Designing a small helical binder for ParE

A glutamate sits on one helix of the site, within reach of a tyrosine, a phenylalanine and an arginine of the starting binder. It belongs to the target, the plasmid stabilization protein ParE from Roseovarius.

Target sequence: MPGSYRFSRRTAERLSEIATWTNATFGPAQADRCERLFIDRLAALTEGRVQTRPLSRLTGAAHHETLTTLKVGRHLLILLPEPQGWVVIDILHDAQNLTDRDFDQEEP

Starting binder, 77 residues: DKLTKAEKNALENYLVILKFEKEKFEKLSKKGSALKKVEKYIAELEKALKDNSGKSYKQARSIVFRFRVRFLAEASQ

A model of the two together, with the target as the first chain:
Amino acid sequence: MPGSYRFSRRTAERLSEIATWTNATFGPAQADRCERLFIDRLAALTEGRVQTRPLSRLTGAAHHETLTTLKVGRHLLILLPEPQGWVVIDILHDAQNLTDRDFDQEEP
Amino acid sequence: DKLTKAEKNALENYLVILKFEKEKFEKLSKKGSALKKVEKYIAELEKALKDNSGKSYKQARSIVFRFRVRFLAEASQ
């Protein structure tokens, strides 16, 4: 049977924050599309149509070896794998980290 | 035409969100219309799961999302 997902309290708070911000900034239609993107991507994950990437590949931090990620638009879901599916433990906005990394290239 | 596993999973997690919001309003002693609205949304999601209909999923998600956004904006005033 395909897996499932559940939101942590932190993720529920993040989703409410994203919905409120997106609605205030871009209006209710865009906020609804953004939330549908999360739900559709998670459905694809539980149906085996997409795969997660290890968080450690993005951060290099050892304590992230058990966590995986799933990109949804400009956001990154942080996932904890479980035997029957995933816990979505946080949502990050990933564009800022990539921009900061590009400016912090190694010295010549 | 029944709710898919993924649709049920989504509705169950929307219930988690609303129940956390209800807890927050109860702890802050915010009662009256805000608490009644979140209880109404919870009841609507529970009804959608009970109906087990794909049509119910689209209607519930759209209605709950629109009310949730308005509700959160009003609650933060």
């Amino acid at each position: 049977m395909p897996g499932s997902y559940r939101f942590s309290r932190r993720t529920a708070e993040r989703l409410s924050e994203i919905a409120t911000w997106t609605n205030a900034t871009f209006g209710p239609a865009q906020a609804d599309r953004c939330e549908r993107l999360f739900i559709d991507r998670l459905a694809a994950l539980t149906e085996g149509r997409v795969q997660t990437r290890p968080l450690s590949r993005l951060t290099g931090a050892a304590h992230h070896e058990t966590l995986t990620t799933l990109k949804v638009g400009r956001h990154l879901l942080i996932l904890l794998p479980e035997p029957q599916g995933w816990v979505v433990i946080d949502i990050l906005h990933d564009a800022q980290n990539l921009t900061d990394r590009d400016f912090d290239q190694e010295e010549p | 035409d029944k709710l898919t596993k993924a649709e049920k999973n989504a509705l169950e997690n929307y219930l988690v969100i609303l129940k956390f919001e209800k807890e927050k309003f109860e702890k802050l002693s915010k009662k009256g219309s805000a608490l009644k609205k979140v209880e109404k949304y919870i009841a609507e999601l529970e009804k959608a799961l009970k109906d087990n209909s794909g049509k119910s999923y689209k209607q519930a998600r759209s209605i709950v999302f629109r009310f949730r956004v308005r509700f959160l904006a009003e609650a933060s005033q």

Nothing here is measured in a lab: structures and outcomes are all computed. Every mutation is in the binder, and each mutant is built on and compared with the incumbent, the best design so far.

1. Does changing tyrosine 57 to phenylalanine, arginine 61 to lysine and leucine 72 to lysine raise predicted binding? It doesn't; it lowers it. On helix 3, Lys61 keeps a positive charge beside ParE's Arg36, Phe57 makes no lasting contact, and Lys72 only grazes ParE's Ser16, where leucine packed. That lost packing may contribute.

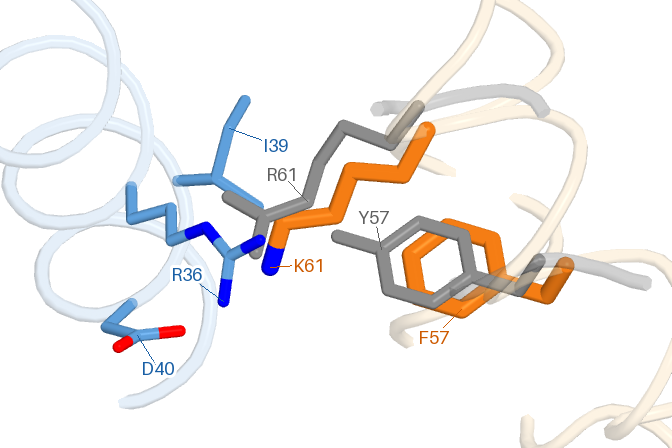
Arginine 61 to lysine and tyrosine 57 to phenylalanine near ParE's Arg36 and Ile39, with old side chains gray, new ones orange and target residues blue. Only one of the repeated predictions is pictured each time, with dashes for its possible hydrogen bonds; the text goes by what most predictions agree on, which may be fewer bonds.

2. Is a mutant with valine 16 to glutamate and phenylalanine 20 to aspartate better or worse to order? Far worse; the predicted complex has no reliable arrangement. These helix 1 positions faced ParE's Phe7, Arg9 and Ala12, whose nonpolar surfaces probably suit acids poorly despite the arginine's charge.

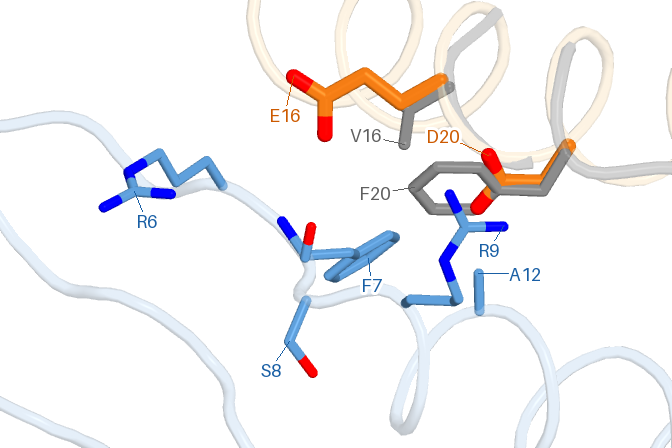
Valine 16 to glutamate and phenylalanine 20 to aspartate, overlaid on the incumbent's pose by ParE's Phe7, Arg9 and Ala12.

3. What happens with asparagine 9 to glutamine and leucine 72 to alanine? Predicted binding deteriorates. Gln9 keeps the hydrogen bond to ParE's Tyr5 backbone and adds one to its Thr46. Ala72, however, no longer packs against ParE's Ser16, and the binder's Asn13 loses contact with ParE's Arg6. These losses may outweigh the gain.

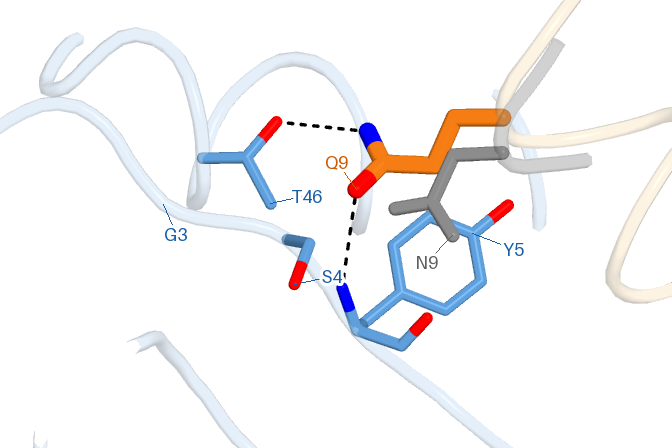
Asparagine 9 to glutamine beside ParE's Ser4, Tyr5 and Thr46.

4. What do lysine 5 to asparagine and asparagine 13 to leucine do? They severely impair predicted binding, leaving no dependable pose. Lys5 scarcely reached the target, but Asn13 hydrogen-bonded to the backbone of ParE's strand at Tyr5 and Phe7. Leucine's side chain cannot do this, making it the likelier cause.

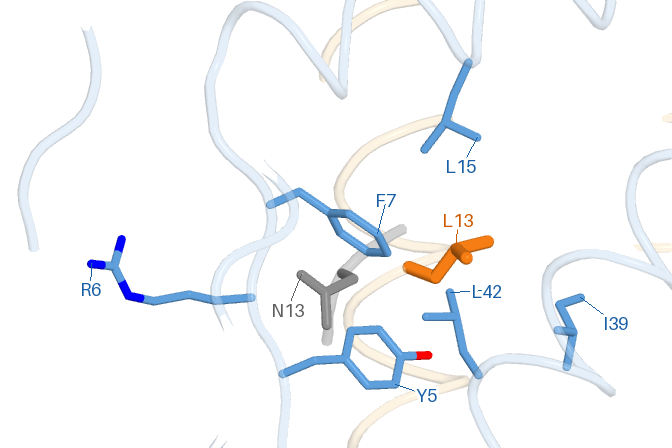
Asparagine 13 to leucine beside ParE's Tyr5, Arg6 and Phe7.

5. Do valine 16 to tyrosine and phenylalanine 20 to valine undermine the incumbent? No, they build on its predicted binding, and both carry forward. Val16 only brushed ParE's Phe7, whereas Tyr16 lies against its Phe7, Arg9 and Ala12. Val20 still meets that arginine. The ring seems to cover this patch better from its new position.

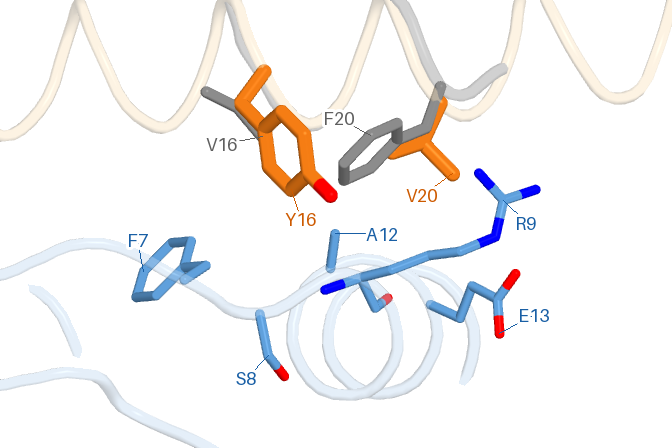
Valine 16 to tyrosine and phenylalanine 20 to valine against ParE's Phe7, Arg9 and Ala12.

6. After phenylalanine 65 to lysine and valine 69 to threonine, is the binder predicted to attach better? No, about as before, so the incumbent stays. Lys65 gives up the ring's packing on ParE's Ala31, Asp32 and Glu35, while position 69 shifts from ParE's Asn23 to its Pro28. Lysine's charge may compensate near those acids, though no salt bridge appears.

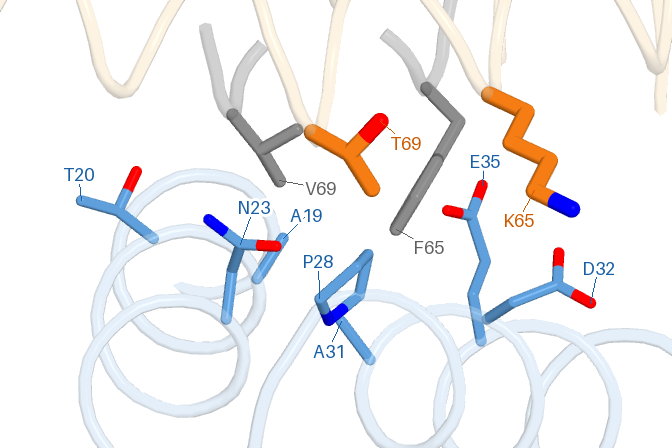
Phenylalanine 65 to lysine and valine 69 to threonine near ParE's Asn23, Pro28 and Asp32.

7. Do lysine 58 to glutamate, arginine 61 to tyrosine and alanine 73 to proline raise predicted binding? They do, and all are kept. Glu58 forms a new salt bridge with ParE's Arg36. Tyr61 removes a like charge beside that arginine, packs against it and hydrogen-bonds to ParE's Asp32. Pro73 newly meets ParE's Thr20, and the binder's Arg68 gains hydrogen bonds to ParE's Leu15 backbone and Ser16. Better charge matching plausibly helps, but the credit is shared.

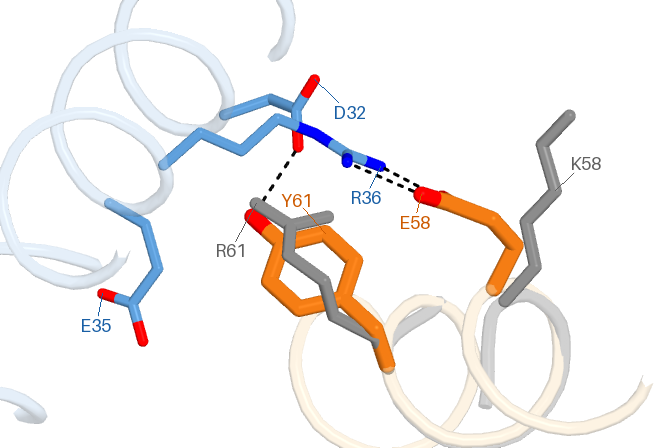
Lysine 58 to glutamate and arginine 61 to tyrosine by ParE's Asp32, Glu35 and Arg36.

8. Would lysine 24 to glutamate with valine 69 to alanine be better or worse to order? Worse; predicted binding drops. Lys24's salt bridge with ParE's Glu13 becomes a meeting of negative charges, and Ala69 only skims ParE's Ala19 and Asn23, where valine packed. Either could be responsible.

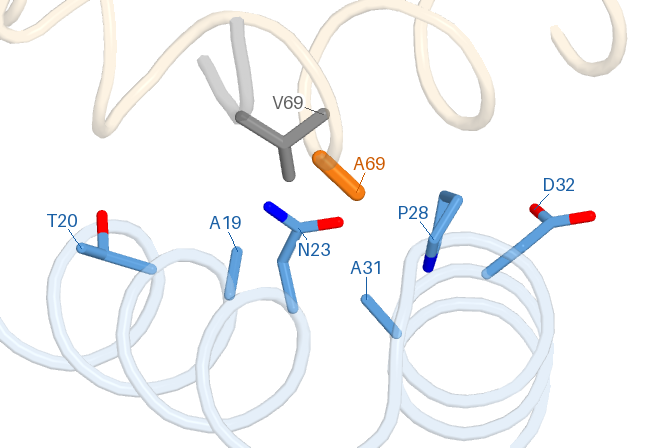
Valine 69 to alanine near ParE's Ala19 and Asn23.

9. What follows from tyrosine 14 to glutamine and phenylalanine 65 to valine? Binding is expected to weaken. Gln14 retains the hydrogen bond to ParE's Glu35 but loses the ring's packing there and on ParE's Ile39. Val65 no longer reaches ParE's Ala31. The hydrogen bond alone may not replace a tyrosine.

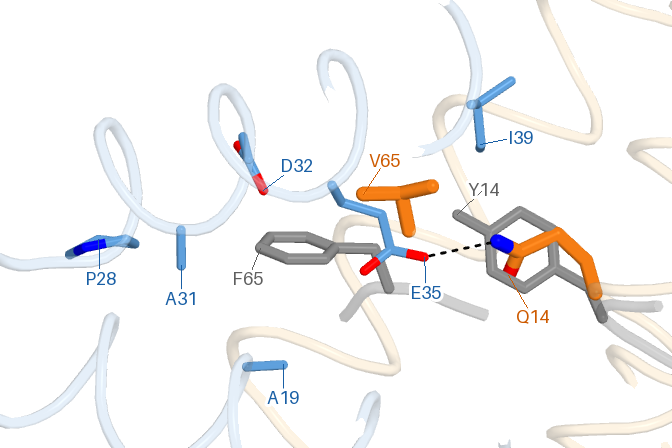
Tyrosine 14 to glutamine and phenylalanine 65 to valine around ParE's Ala31, Glu35 and Ile39.

10. What do asparagine 9 to threonine, tyrosine 61 to leucine and proline 73 to glutamine do? They leave predicted binding about unchanged and are not kept. Hydrogen bonds to ParE's Tyr5 and Asp32 disappear, as does packing on its Thr20. Leu61 finds ParE's Ile39, however, and the binder's Lys5 and Ala6 gain contacts, perhaps balancing the losses.

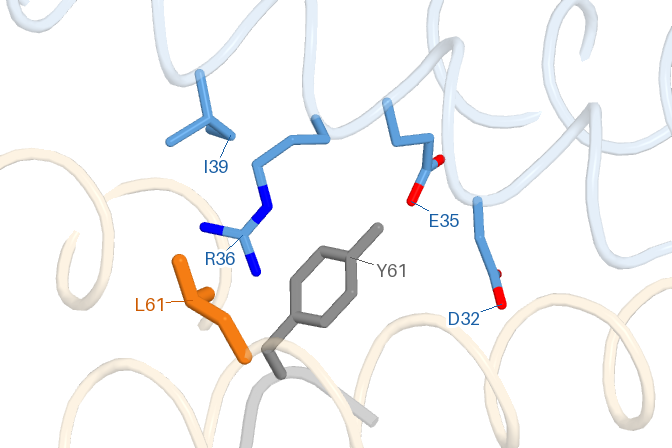
Tyrosine 61 to leucine near ParE's Asp32, Arg36 and Ile39.

11. Do tyrosine 16 to lysine, isoleucine 17 to glycine and glutamate 23 to isoleucine undermine the incumbent? Yes, badly: no convincing complex is predicted. The mutant removes the ring and the isoleucine that covered ParE's Phe7 and Ala12, along with a salt bridge to its Arg9. Glycine may also loosen helix 1.

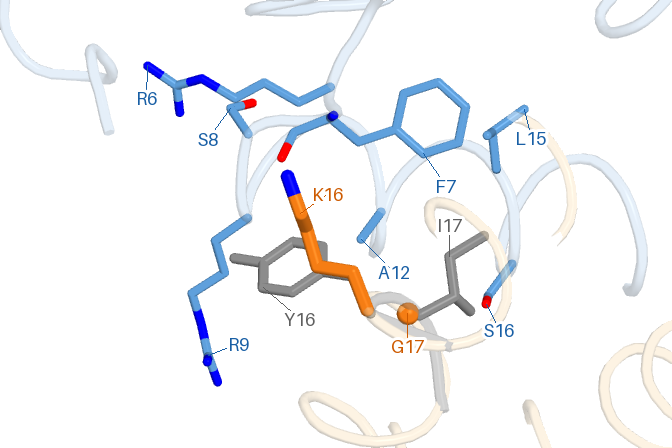
Tyrosine 16 to lysine and isoleucine 17 to glycine, overlaid on the incumbent's pose by ParE's Phe7, Arg9 and Ala12.

12. With isoleucine 17 to phenylalanine and glutamate 58 to histidine, is attachment predicted to improve? No, it is far poorer. Ile17 fitted against ParE's Phe7, Ala12 and Leu15, but Phe17 keeps only the alanine, suggesting a shape mismatch. His58 also loses the salt bridge to ParE's Arg36.

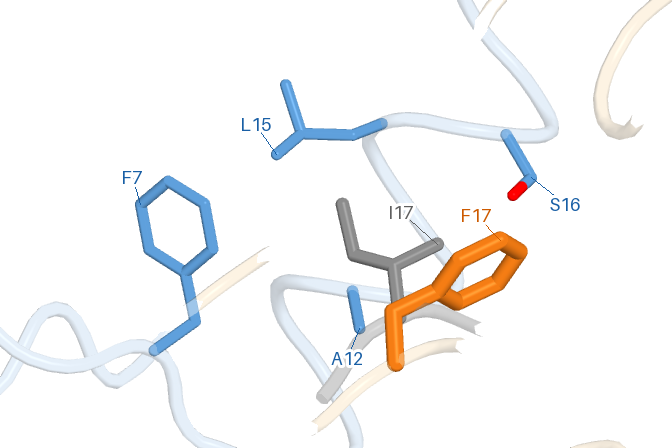
Isoleucine 17 to phenylalanine among ParE's Phe7, Ala12 and Leu15.

13. Do glutamate 21 to methionine and serine 76 to methionine raise predicted binding? They do, and this mutant becomes the incumbent. Glu21 barely reached ParE's Ser16, and neither methionine holds a target contact, so direct contacts don't explain the gain. Elsewhere, the binder's Arg68 and Leu72 add packing on ParE's Ser16 and Thr20, respectively.

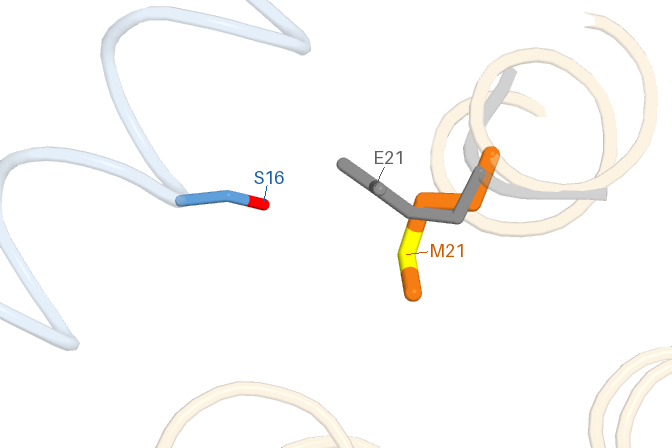
Glutamate 21 to methionine near ParE's Ser16.

14. Is tyrosine 14 to lysine with alanine 75 to valine better or worse to order? Much worse; predicted binding falls sharply. Lys14 forms a salt bridge with ParE's Glu35 but abandons its Ile39, and the binder's Arg68 loses its hydrogen bonds. Position 75 has no stable contact either way, so suspicion falls on the missing ring.

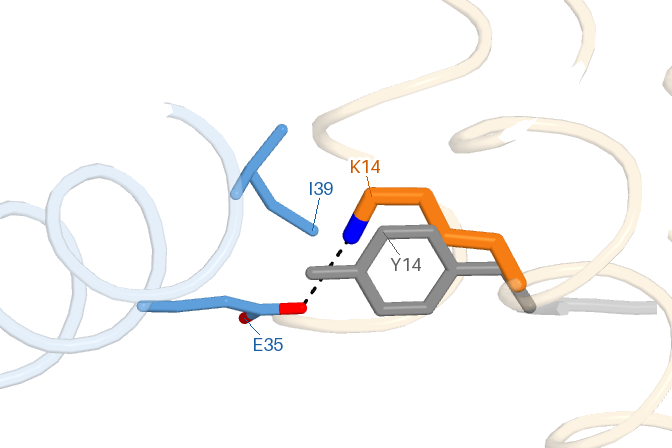
Tyrosine 14 to lysine beside ParE's Glu35 and Ile39.

15. What happens with valine 20 to threonine and glutamate 23 to methionine? Predicted binding declines. Val20 packed against ParE's Arg9 while Glu23 paired with its charge. Neither replacement engages that arginine, which probably explains the drop.

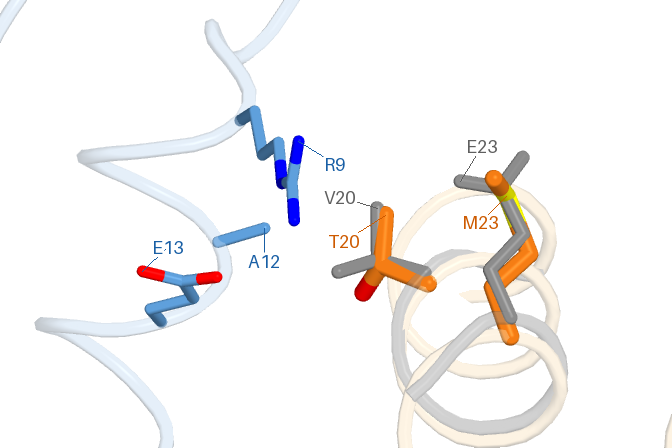
Valine 20 to threonine and glutamate 23 to methionine near ParE's Arg9 and Ala12.

16. What do tyrosine 14 to lysine, phenylalanine 65 to isoleucine and arginine 68 to isoleucine do? They greatly impair predicted binding. Lys14 again trades packing for a salt bridge with ParE's Glu35, and Ile65 touches only that glutamate. Ile68 cannot reproduce the arginine's polar links from Glu35 across to ParE's Leu15 and Ser16. Any of these could matter.

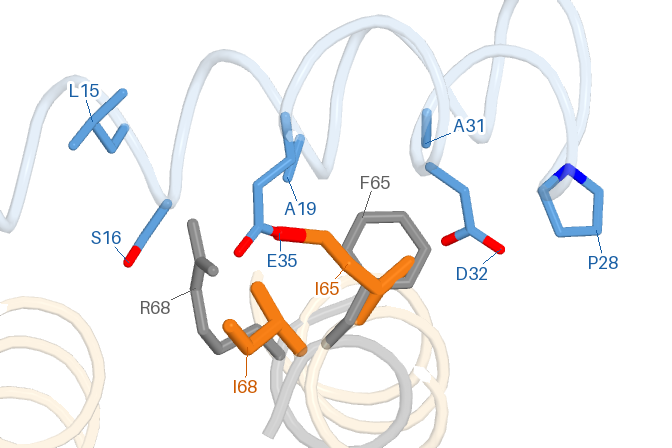
Phenylalanine 65 to isoleucine and arginine 68 to isoleucine by ParE's Leu15, Ser16 and Glu35.

17. Do tyrosine 14 to lysine and arginine 70 to lysine undermine the incumbent? Yes, predicted binding falls, though less steeply than in mutant 14. Position 70 stays clear of the target, while Lys14 again pairs with ParE's Glu35 and misses its Ile39. The repetition suggests that charge cannot replace the ring, although lysine is never tested alone.

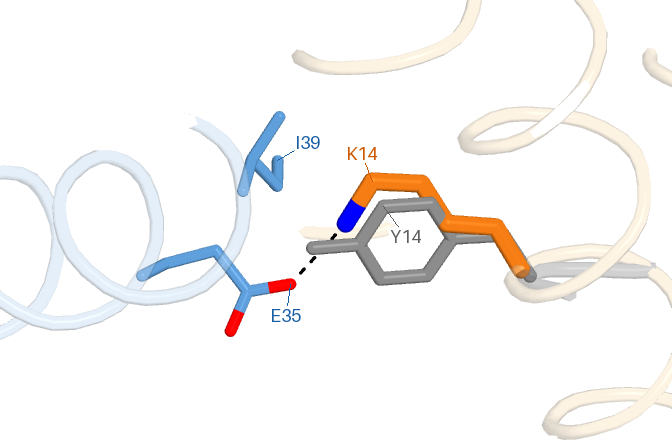
Tyrosine 14 to lysine next to ParE's Glu35 and Ile39.

18. After phenylalanine 65 to isoleucine and arginine 68 to isoleucine, is the binder predicted to attach better? No, far less well, even with Tyr14 intact. Ile65 loses ParE's Ala31, and Ile68 loses the hydrogen bonds and the salt bridge to ParE's Glu35. Since mutant 6 tolerates losing Phe65, removing Arg68 is the likelier cause.

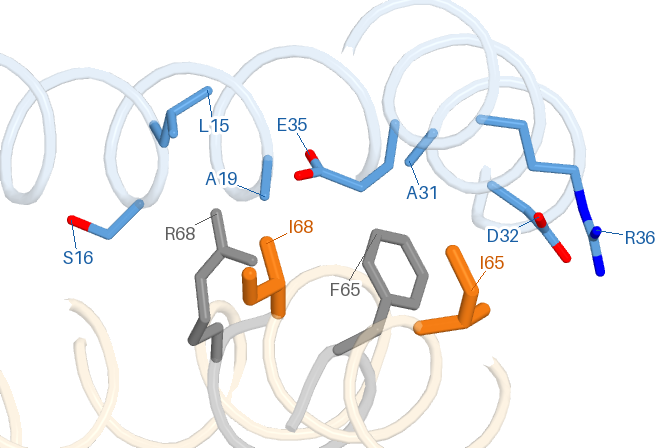
Phenylalanine 65 to isoleucine and arginine 68 to isoleucine near ParE's Ser16, Ala31 and Glu35.

The best design is mutant 13, which also carries the mutations of mutants 5 and 7. It is predicted to bind far better than the start, with a confidently modelled interface.

Final sequence: DKLTKAEKNALENYLYILKVMKEKFEKLSKKGSALKKVEKYIAELEKALKDNSGKSYEQAYSIVFRFRVRFLPEAMQ

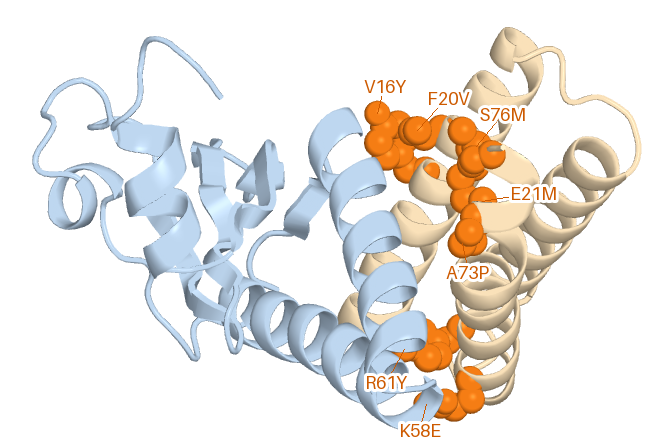
The whole final complex, with ParE pale blue, the binder pale orange and side chains that differ from the start as orange spheres.

What does ParE want? Because mutations come in groups, each preference is an inference. On the binder's helix 1, the predictions favor Asn13 for hydrogen bonds to the target's strand, and Tyr16, Ile17 and Val20 to cover the patch around ParE's Phe7, Arg9 and Ala12. Tyr14 supplies both a hydrogen bond to ParE's Glu35 and packing on its Ile39. Binder Glu23 and Lys24 complement ParE's Arg9 and Glu13.

On helix 3, they favor Arg68 spanning ParE's Ser16 and Glu35, Glu58 and an uncharged residue at 61 facing ParE's Arg36, and Leu72 for packing. Binder positions 9, 65, 69 and 73 appear more forgiving.

The predictions argue against charged residues at binder positions 16 and 20, glycine or phenylalanine at 17, like charges facing each other, trading Tyr14's ring for a purely polar contact, and greasy replacements for Asn13 or Arg68.